Q: What surface of the target does the binder cover?

A: The target is a Roadblock/LAMTOR2 domain-containing protein from unclassified Euryarchaeota, possibly just one domain of it. The 92-residue minibinder covers a largely hydrophobic helix and the neighboring sheet, pairing with its edge strand. All structures and binding effects here are computed, not measured.

Q: Here is the target: MGRIVAQAGRTVTVEVGELQKILGVFNDRSGAKASAVVTRSGVPVAWVLPDGSHADNLGTMAATLLGALDVIFSGFGREAPAEVAVQSSSGAIVARNVTDKAFLFAVADRITPEFERELAKTVGQARQYLGADVD

And the starting binder, our first reference: NDEDEIKIKMSSGGNISKDEFLIFMIRLGKNLEKQLKEMDKKGDSDKKKYRFIKRNLKKLNRMISHFGDFDQHDLIEFLPFMIDMILDFIIN

A model of the two together, with the target as the first chain:
Amino acid sequence: MGRIVAQAGRTVTVEVGELQKILGVFNDRSGAKASAVVTRSGVPVAWVLPDGSHADNLGTMAATLLGALDVIFSGFGREAPAEVAVQSSSGAIVARNVTDKAFLFAVADRITPEFERELAKTVGQARQYLGADVD
Amino acid sequence: NDEDEIKIKMSSGGNISKDEFLIFMIRLGKNLEKQLKEMDKKGDSDKKKYRFIKRNLKKLNRMISHFGDFDQHDLIEFLPFMIDMILDFIIN
Repeated sequence: MGRIVAQAGRTVTVEVGELQKILGVFNDRSGAKASAVVTRSGVPVAWVLPDGSHADNLGTMAATLLGALDVIFSGFGREAPAEVAVQSSSGAIVARNVTDKAFLFAVADRITPEFERELAKTVGQARQYLGADVD
Repeated sequence: NDEDEIKIKMSSGGNISKDEFLIFMIRLGKNLEKQLKEMDKKGDSDKKKYRFIKRNLKKLNRMISHFGDFDQHDLIEFLPFMIDMILDFIIN
């Protein structure tokens, strides 16, 4: 029942209630300012943002960042990255594969050990939710 | 500096093509244009955020217009541009 994800062409109007709850708990426990599950093409599946009206922009930005890394690594003869973490003085960005077609993207002030623990739990929960249609 | 770091973990998987990446850049540009138009229509906007988005859109459009000459150096310089934009978009 709660395994429905946004269909192509409906991502603007579809809400994924369970995945939204998982991200909300993640933000609360980890201190993340924003989190989303996004397809490789940049379509947001679920998100918890300071302003929900910008989900399409964040999804596209996340996919564009990962896409740039993908092309760069291909130019060096290397595989696409499965995990990205950036820590700067201005903040932190992480991306983690959830499935082969979707990743979890988060923005926070800092990557702390608690943030990493909550991130790992959240990726596992999202993977279970999105991967429930097995065999 | 010990506080500024980028960590990347490799995996096996498919890569996107340079042409697919260009599509992502164009889509991002269209989304930023849409946001600017919405902010203009409201007439009440965070002027700092508006200028930030407008500046980033201008830079992005310049990169798109020269994409045919885009090499590895340009792609590497694109990363801090995207990181800064994402962080400012969410944290500022």

What does M to A at binder position 25 do?

A: M25 only grazes target T64, yet predicted binding is much weaker. Alanine grazes it too, while binder S11 loses its hydrogen bonds to target A80. Methionine may support the binder's own fold.

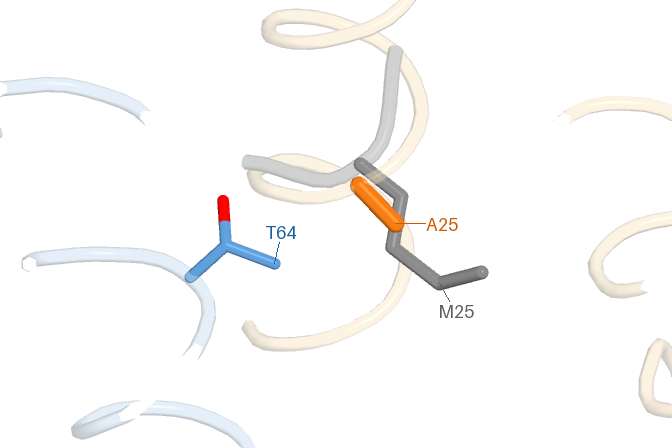
M to A at position 25 beside target T64, with the old side chain gray, the new one orange and target residues blue. Dashes in these pictures mark polar contacts in a single prediction; the discussion ignores those that don't recur across predictions.

Q: And L to W at position 28?

A: L28 rests on target T60, M61 and T64. The variant ranks far lower. Tryptophan loses T60 and nearby contacts rearrange, suggesting the ring is too bulky here.

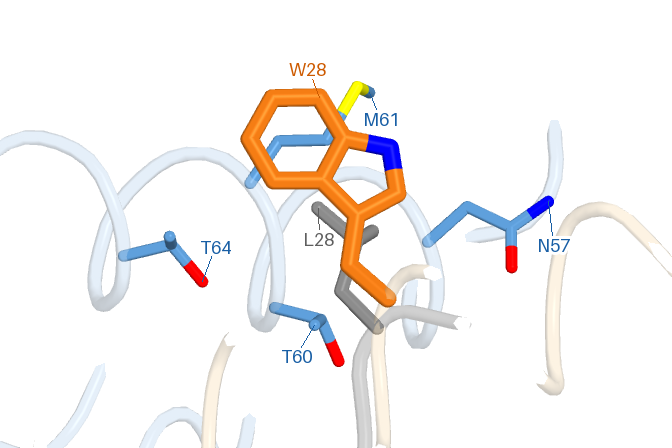
L to W at position 28, with target N57, T60, M61 and T64.

Q: What about M to L at position 82?

A: M82 lies against target M61, T64 and L65. The mutation is predicted to diminish binding sharply. Leucine misses M61, probably because its branched side chain lacks methionine's reach.

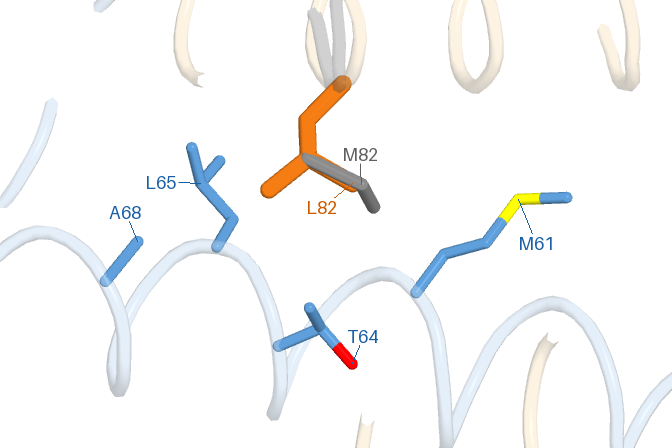
M to L at position 82, with target M61, T64, L65 and A68.

Q: M to R at position 25?

A: Again the methionine has just that marginal contact with target T64. The variant is far less likely to bind, by the model, and has no reliable placement. Like alanine, charged arginine may fail to replace its packing within the binder.

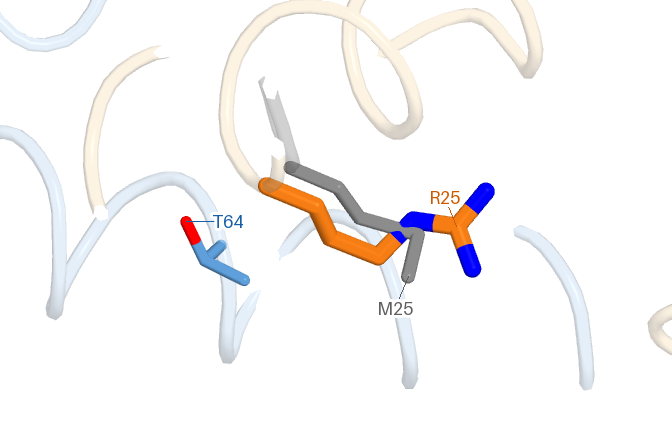
M to R at position 25, near target T64.

Q: How does F to L at position 21 fare?

A: F21 covers target T64, G67, A68 and V71. Predicted binding is stronger, so this becomes the reference. Leucine keeps all but T64, and binder I83 gains target L65. A smaller hydrophobic group may let the helices settle together better.

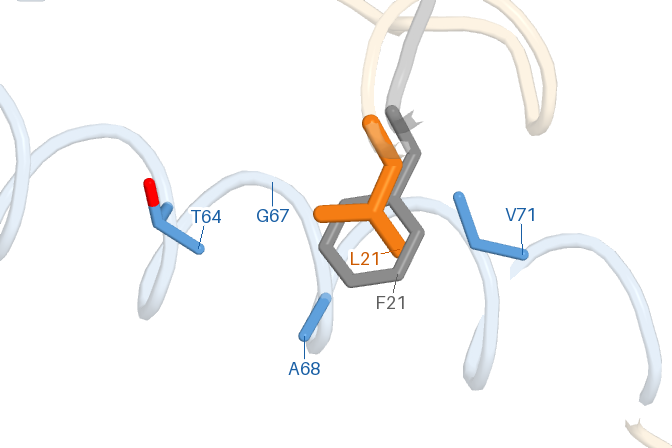
F to L at position 21, with target T64, G67, A68 and V71.

Q: Take M to A at position 10, L to H at 21, F to T at 24 and K to R at 49.

A: On the target, M10 touches F73, R78 and E79; L21 touches G67, A68 and V71; F24 touches S41, A63 and T64; K49 has no steady partner. The variant underperforms heavily in silico. Positions 10 and 24 lose most of their packing, and polar histidine occupies a hydrophobic patch. Any of these could contribute.

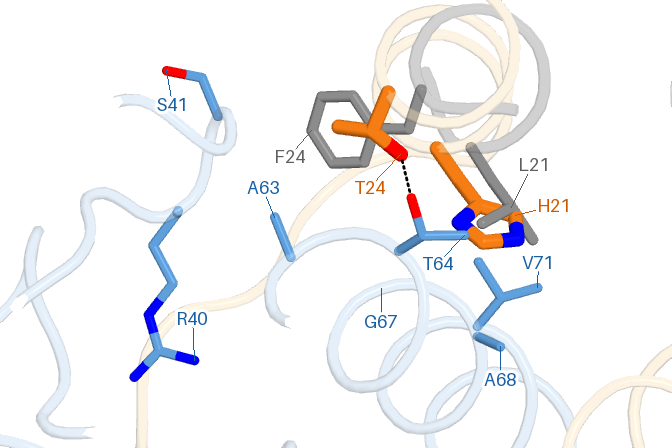
L to H at position 21 and F to T at 24, with target S41, T64, G67, A68 and V71.

Q: And M to A at position 10, I to V at 16, F to S at 24 and N to Q at 31?

A: M10 and F24 sit as before, I16 touches target G67, and N31 skims target D56, N57 and T60. This set is predicted to boost binding and becomes the reference. A10 makes little contact, but binder V16, S24 and Q31 hydrogen-bond to target D70, T64 and T60 respectively, V16 through its backbone. These polar contacts may outweigh the lost packing, though no single mutation can be credited.

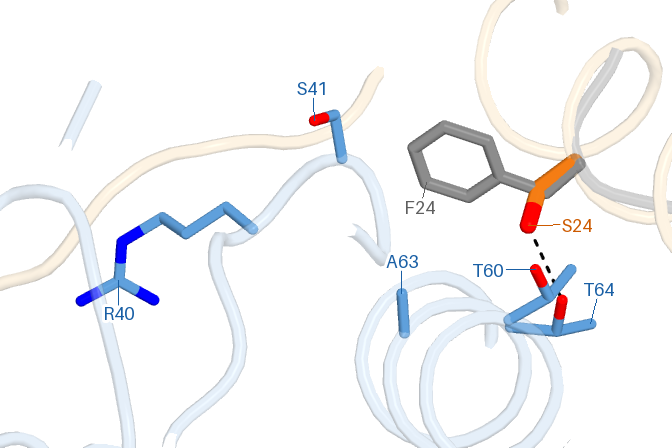
F to S at position 24, with target S41, T60, A63 and T64.

Q: L to F at position 32?

A: L32 brushes target N57 and M61. Predicted binding is essentially unchanged, and the reference stays. Phenylalanine packs against M61 while binder Q31 loses some packing, perhaps an even trade.

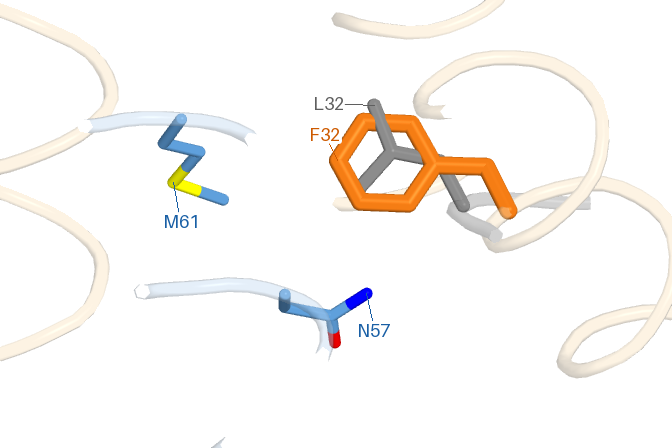
L to F at position 32, with target N57 and M61.

Q: What of D to Y at position 4, E to N at 5, K to I at 7 and Q to S at 35?

A: D4 touches target S88, E5 and K7 pair through their backbones with target Q87 and A85, and Q35 meets target H54 and N57. The variant ranks lower. The strand pairing survives, but the shorter serine loses H54, one possible cause.

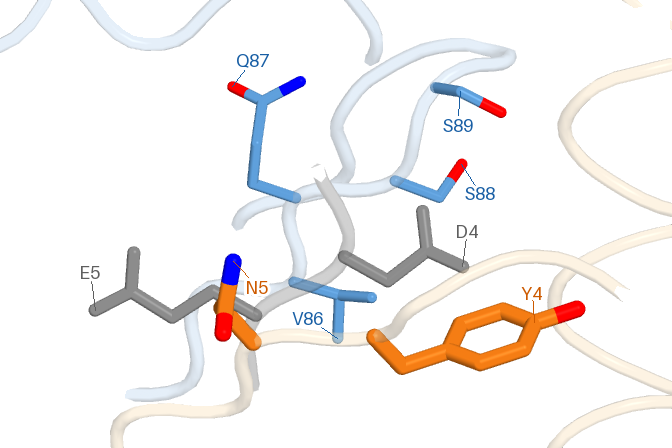
D to Y at position 4 and E to N at 5, with target V86, Q87, S88 and S89.

Q: D to V at position 4 with M to L at 82?

A: D4 contacts target S88, and M82 target M61, T64 and L65. Predicted binding is weaker. Valine hardly reaches the target, and leucine again loses M61. Its earlier result alone makes leucine the likelier cause.

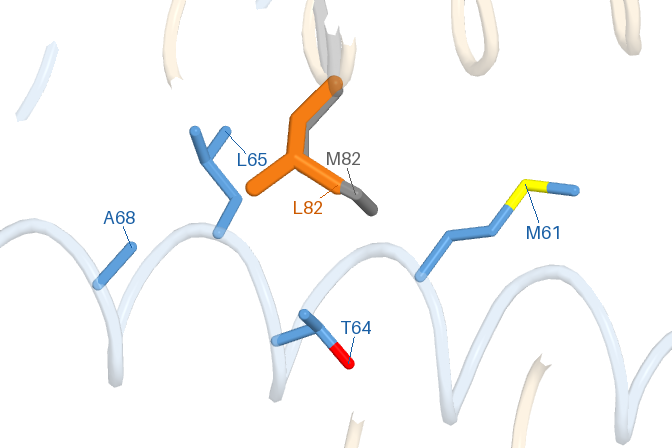
M to L at position 82, with target M61, T64, L65 and A68.

Q: S to T at position 11 with I to W at 86?

A: S11 skims target residues 79 to 82, while I86 nestles among target M61, L65, I93 and F105. The pair is much less likely to bind, by the model, with no dependable pose. Tryptophan plausibly overfills that pocket, though threonine's effect cannot be separated.

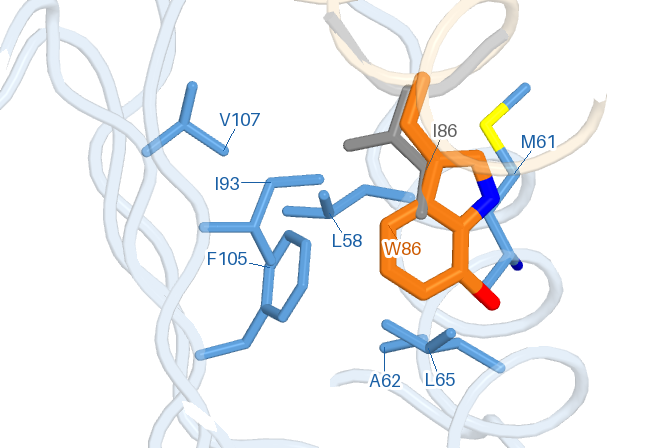
I to W at position 86, among target M61, L65, I93 and F105.

Q: How about D to T at position 4, K to R at 7, G to N at 14 and L to R at 75?

A: On the target, D4 touches S88, K7 pairs with A85, G14 grazes D70 and A80, and L75 covers V71 and I72. The variant underperforms in silico, despite a salt bridge from R7 to target E116 and a backbone hydrogen bond from N14 to target R40. Putting charged R75 on hydrophobic residues, or losing glycine's flexibility, may cost more.

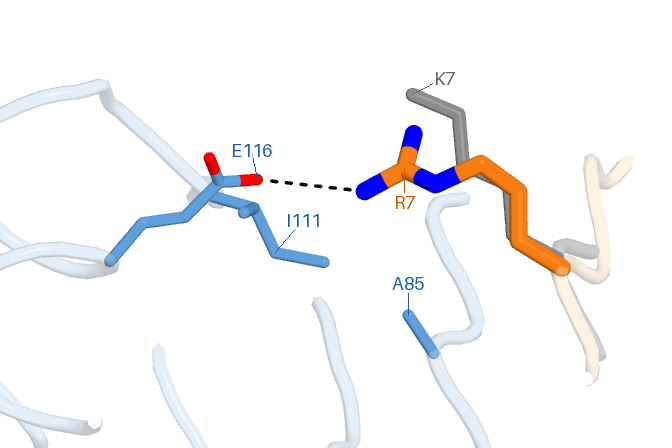
K to R at position 7, with target A85, I111 and E116.

Q: K to L at position 9, R to M at 27, Q to R at 72 and L to T at 75?

A: K9 forms a salt bridge with target E83. R27 and Q72 hydrogen-bond to the target backbone at S41 and I72, and L75 covers target V71 and I72. Predicted binding is far weaker. The bridge and both bonds disappear, and R72's new bond to target G75 apparently cannot compensate.

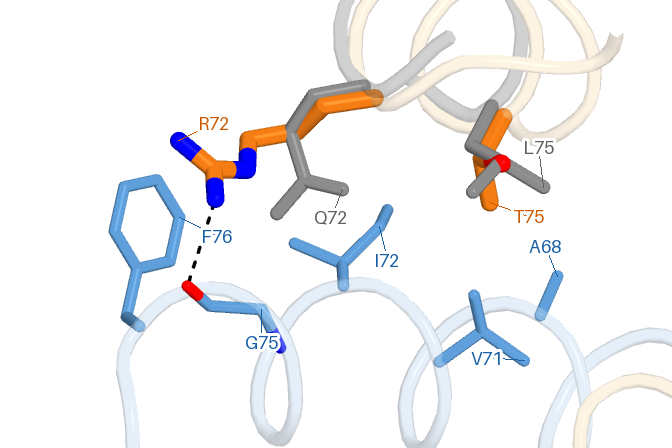
Q to R at position 72 and L to T at 75, with target V71, I72, G75 and F76.

Q: K to M at position 7 with I to M at 90?

A: K7 pairs with target A85, and I90 sits among target K33, A34, P50, L58 and V107. These mutations are predicted to diminish binding. M7 keeps the pairing, but M90 loses K33 and P50, hinting that branched isoleucine fits better.

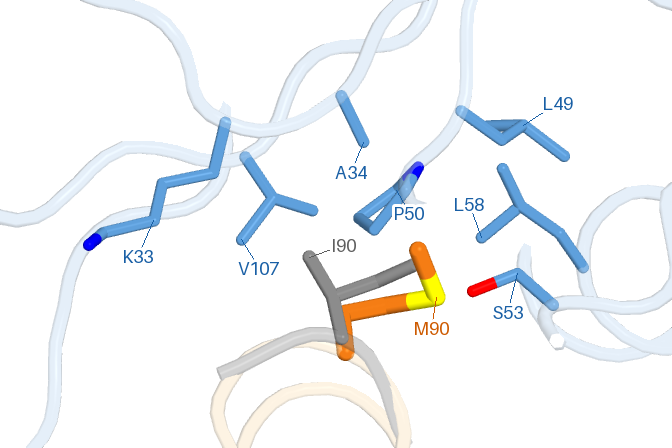
I to M at position 90, with target K33, A34, P50, L58 and V107.

Q: D to V at position 4 with L to F at 75?

A: D4 touches target S88, and L75 target V71 and I72. The variant ranks about level with the reference and is not kept. Valine makes little contact, while phenylalanine retains both partners, so this patch seems to tolerate a larger hydrophobic group.

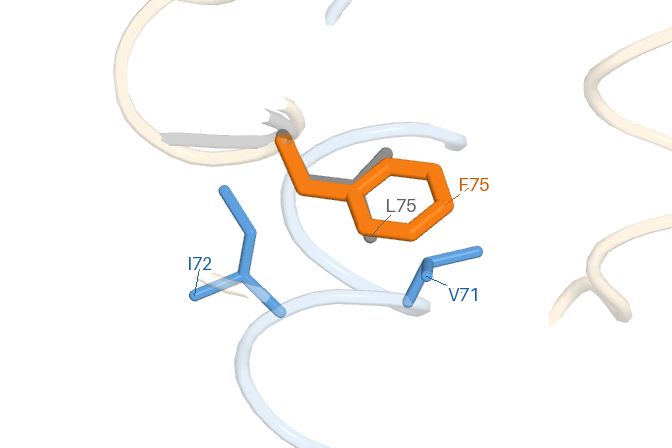
L to F at position 75, with target V71 and I72.

Q: I to M at position 86 with L to P at 87?

A: I86 fills its hydrophobic pocket, and L87 lies on target residues 90 to 93. The pair ranks much lower. Methionine keeps the pocket contacts, but proline has no steady partner and probably distorts the binder's helix.

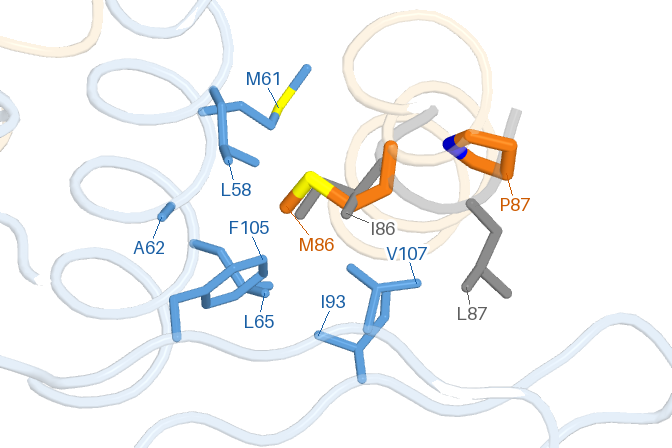
I to M at position 86 and L to P at 87, near target M61, L65, I93 and F105.

Q: E to N at position 5 with F to Y at 89?

A: E5 pairs with target Q87, and F89 touches target H54, N57, L58 and M61. The variant outperforms the reference in silico and replaces it. N5 keeps the pairing, while Y89 retains M61 and hydrogen-bonds to target S53, H54 and N57. A hydroxyl-bearing ring probably suits this polar rim, although neither mutation appears alone.

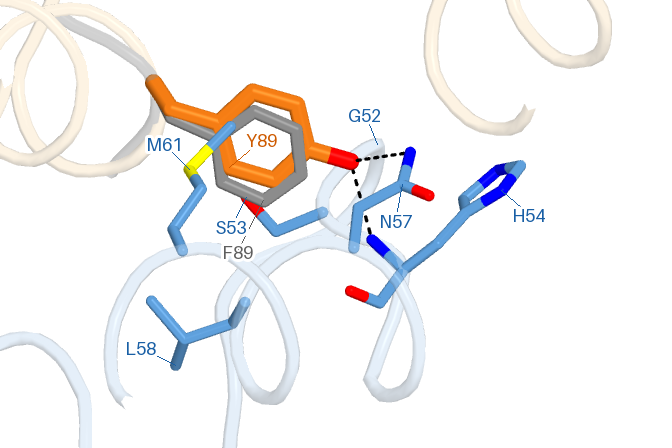
F to Y at position 89, with target S53, H54, N57, L58 and M61.

Q: D to I at position 4 with A to P at 10?

A: D4 now has no steady partner, and A10 skims target A80, P81 and A82. Predicted binding holds about even, so the reference stands. Isoleucine gains target V86 and proline makes no lasting contact; both positions seem peripheral.

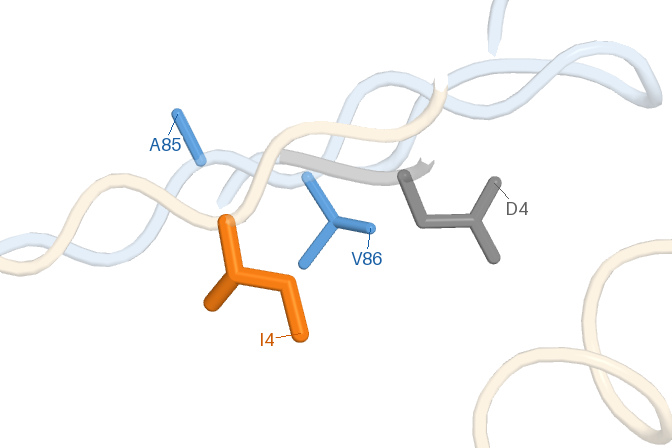
D to I at position 4, with target A85 and V86 and the old binder overlaid on the new pose.

Q: And M to L at position 82 in this reference?

A: M82 still spans target M61, T64 and L65. Predicted binding is much weaker. Leucine loses M61 once more, as does binder L28, reinforcing the inference that methionine's reach matters.

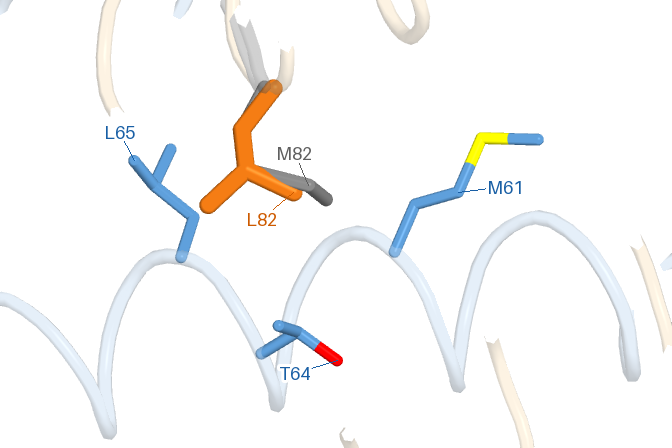
M to L at position 82, with target M61, T64 and L65.

Q: Which design is best overall?

A: The current reference, which ranks far above the start and has a confidently predicted interface. It carries N5, A10, V16, L21, S24, Q31 and Y89.

Its sequence is: NDEDNIKIKASSGGNVSKDELLISMIRLGKQLEKQLKEMDKKGDSDKKKYRFIKRNLKKLNRMISHFGDFDQHDLIEFLPFMIDMILDYIIN

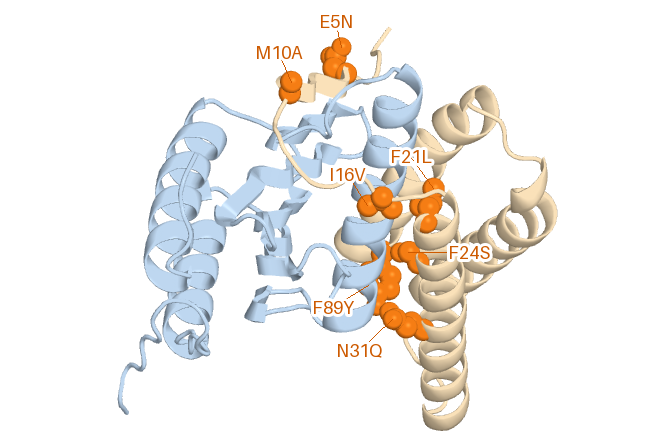
The final complex, with the target pale blue, the binder pale orange and side chains that differ from the start as orange spheres.

Q: What does this target want from a binder?

A: The predictions favor a closely fitted hydrophobic core: methionine at binder position 82 reaching target M61, isoleucine at 86 and 90, leucine at 21, 28 and 87, and leucine or phenylalanine at 75. M25 is worth keeping despite its minimal contact.

Around that core, they favor backbone pairing through binder positions 5, 7 and 9, and hydrogen-bonding side chains: S24, R27, Q31, Q35, Q72 and Y89, though their support comes from combined mutations. They disfavor leucine at 82, tryptophan at 28 and, less certainly, tryptophan at 86, proline at 87 and polar residues at 21 or 75.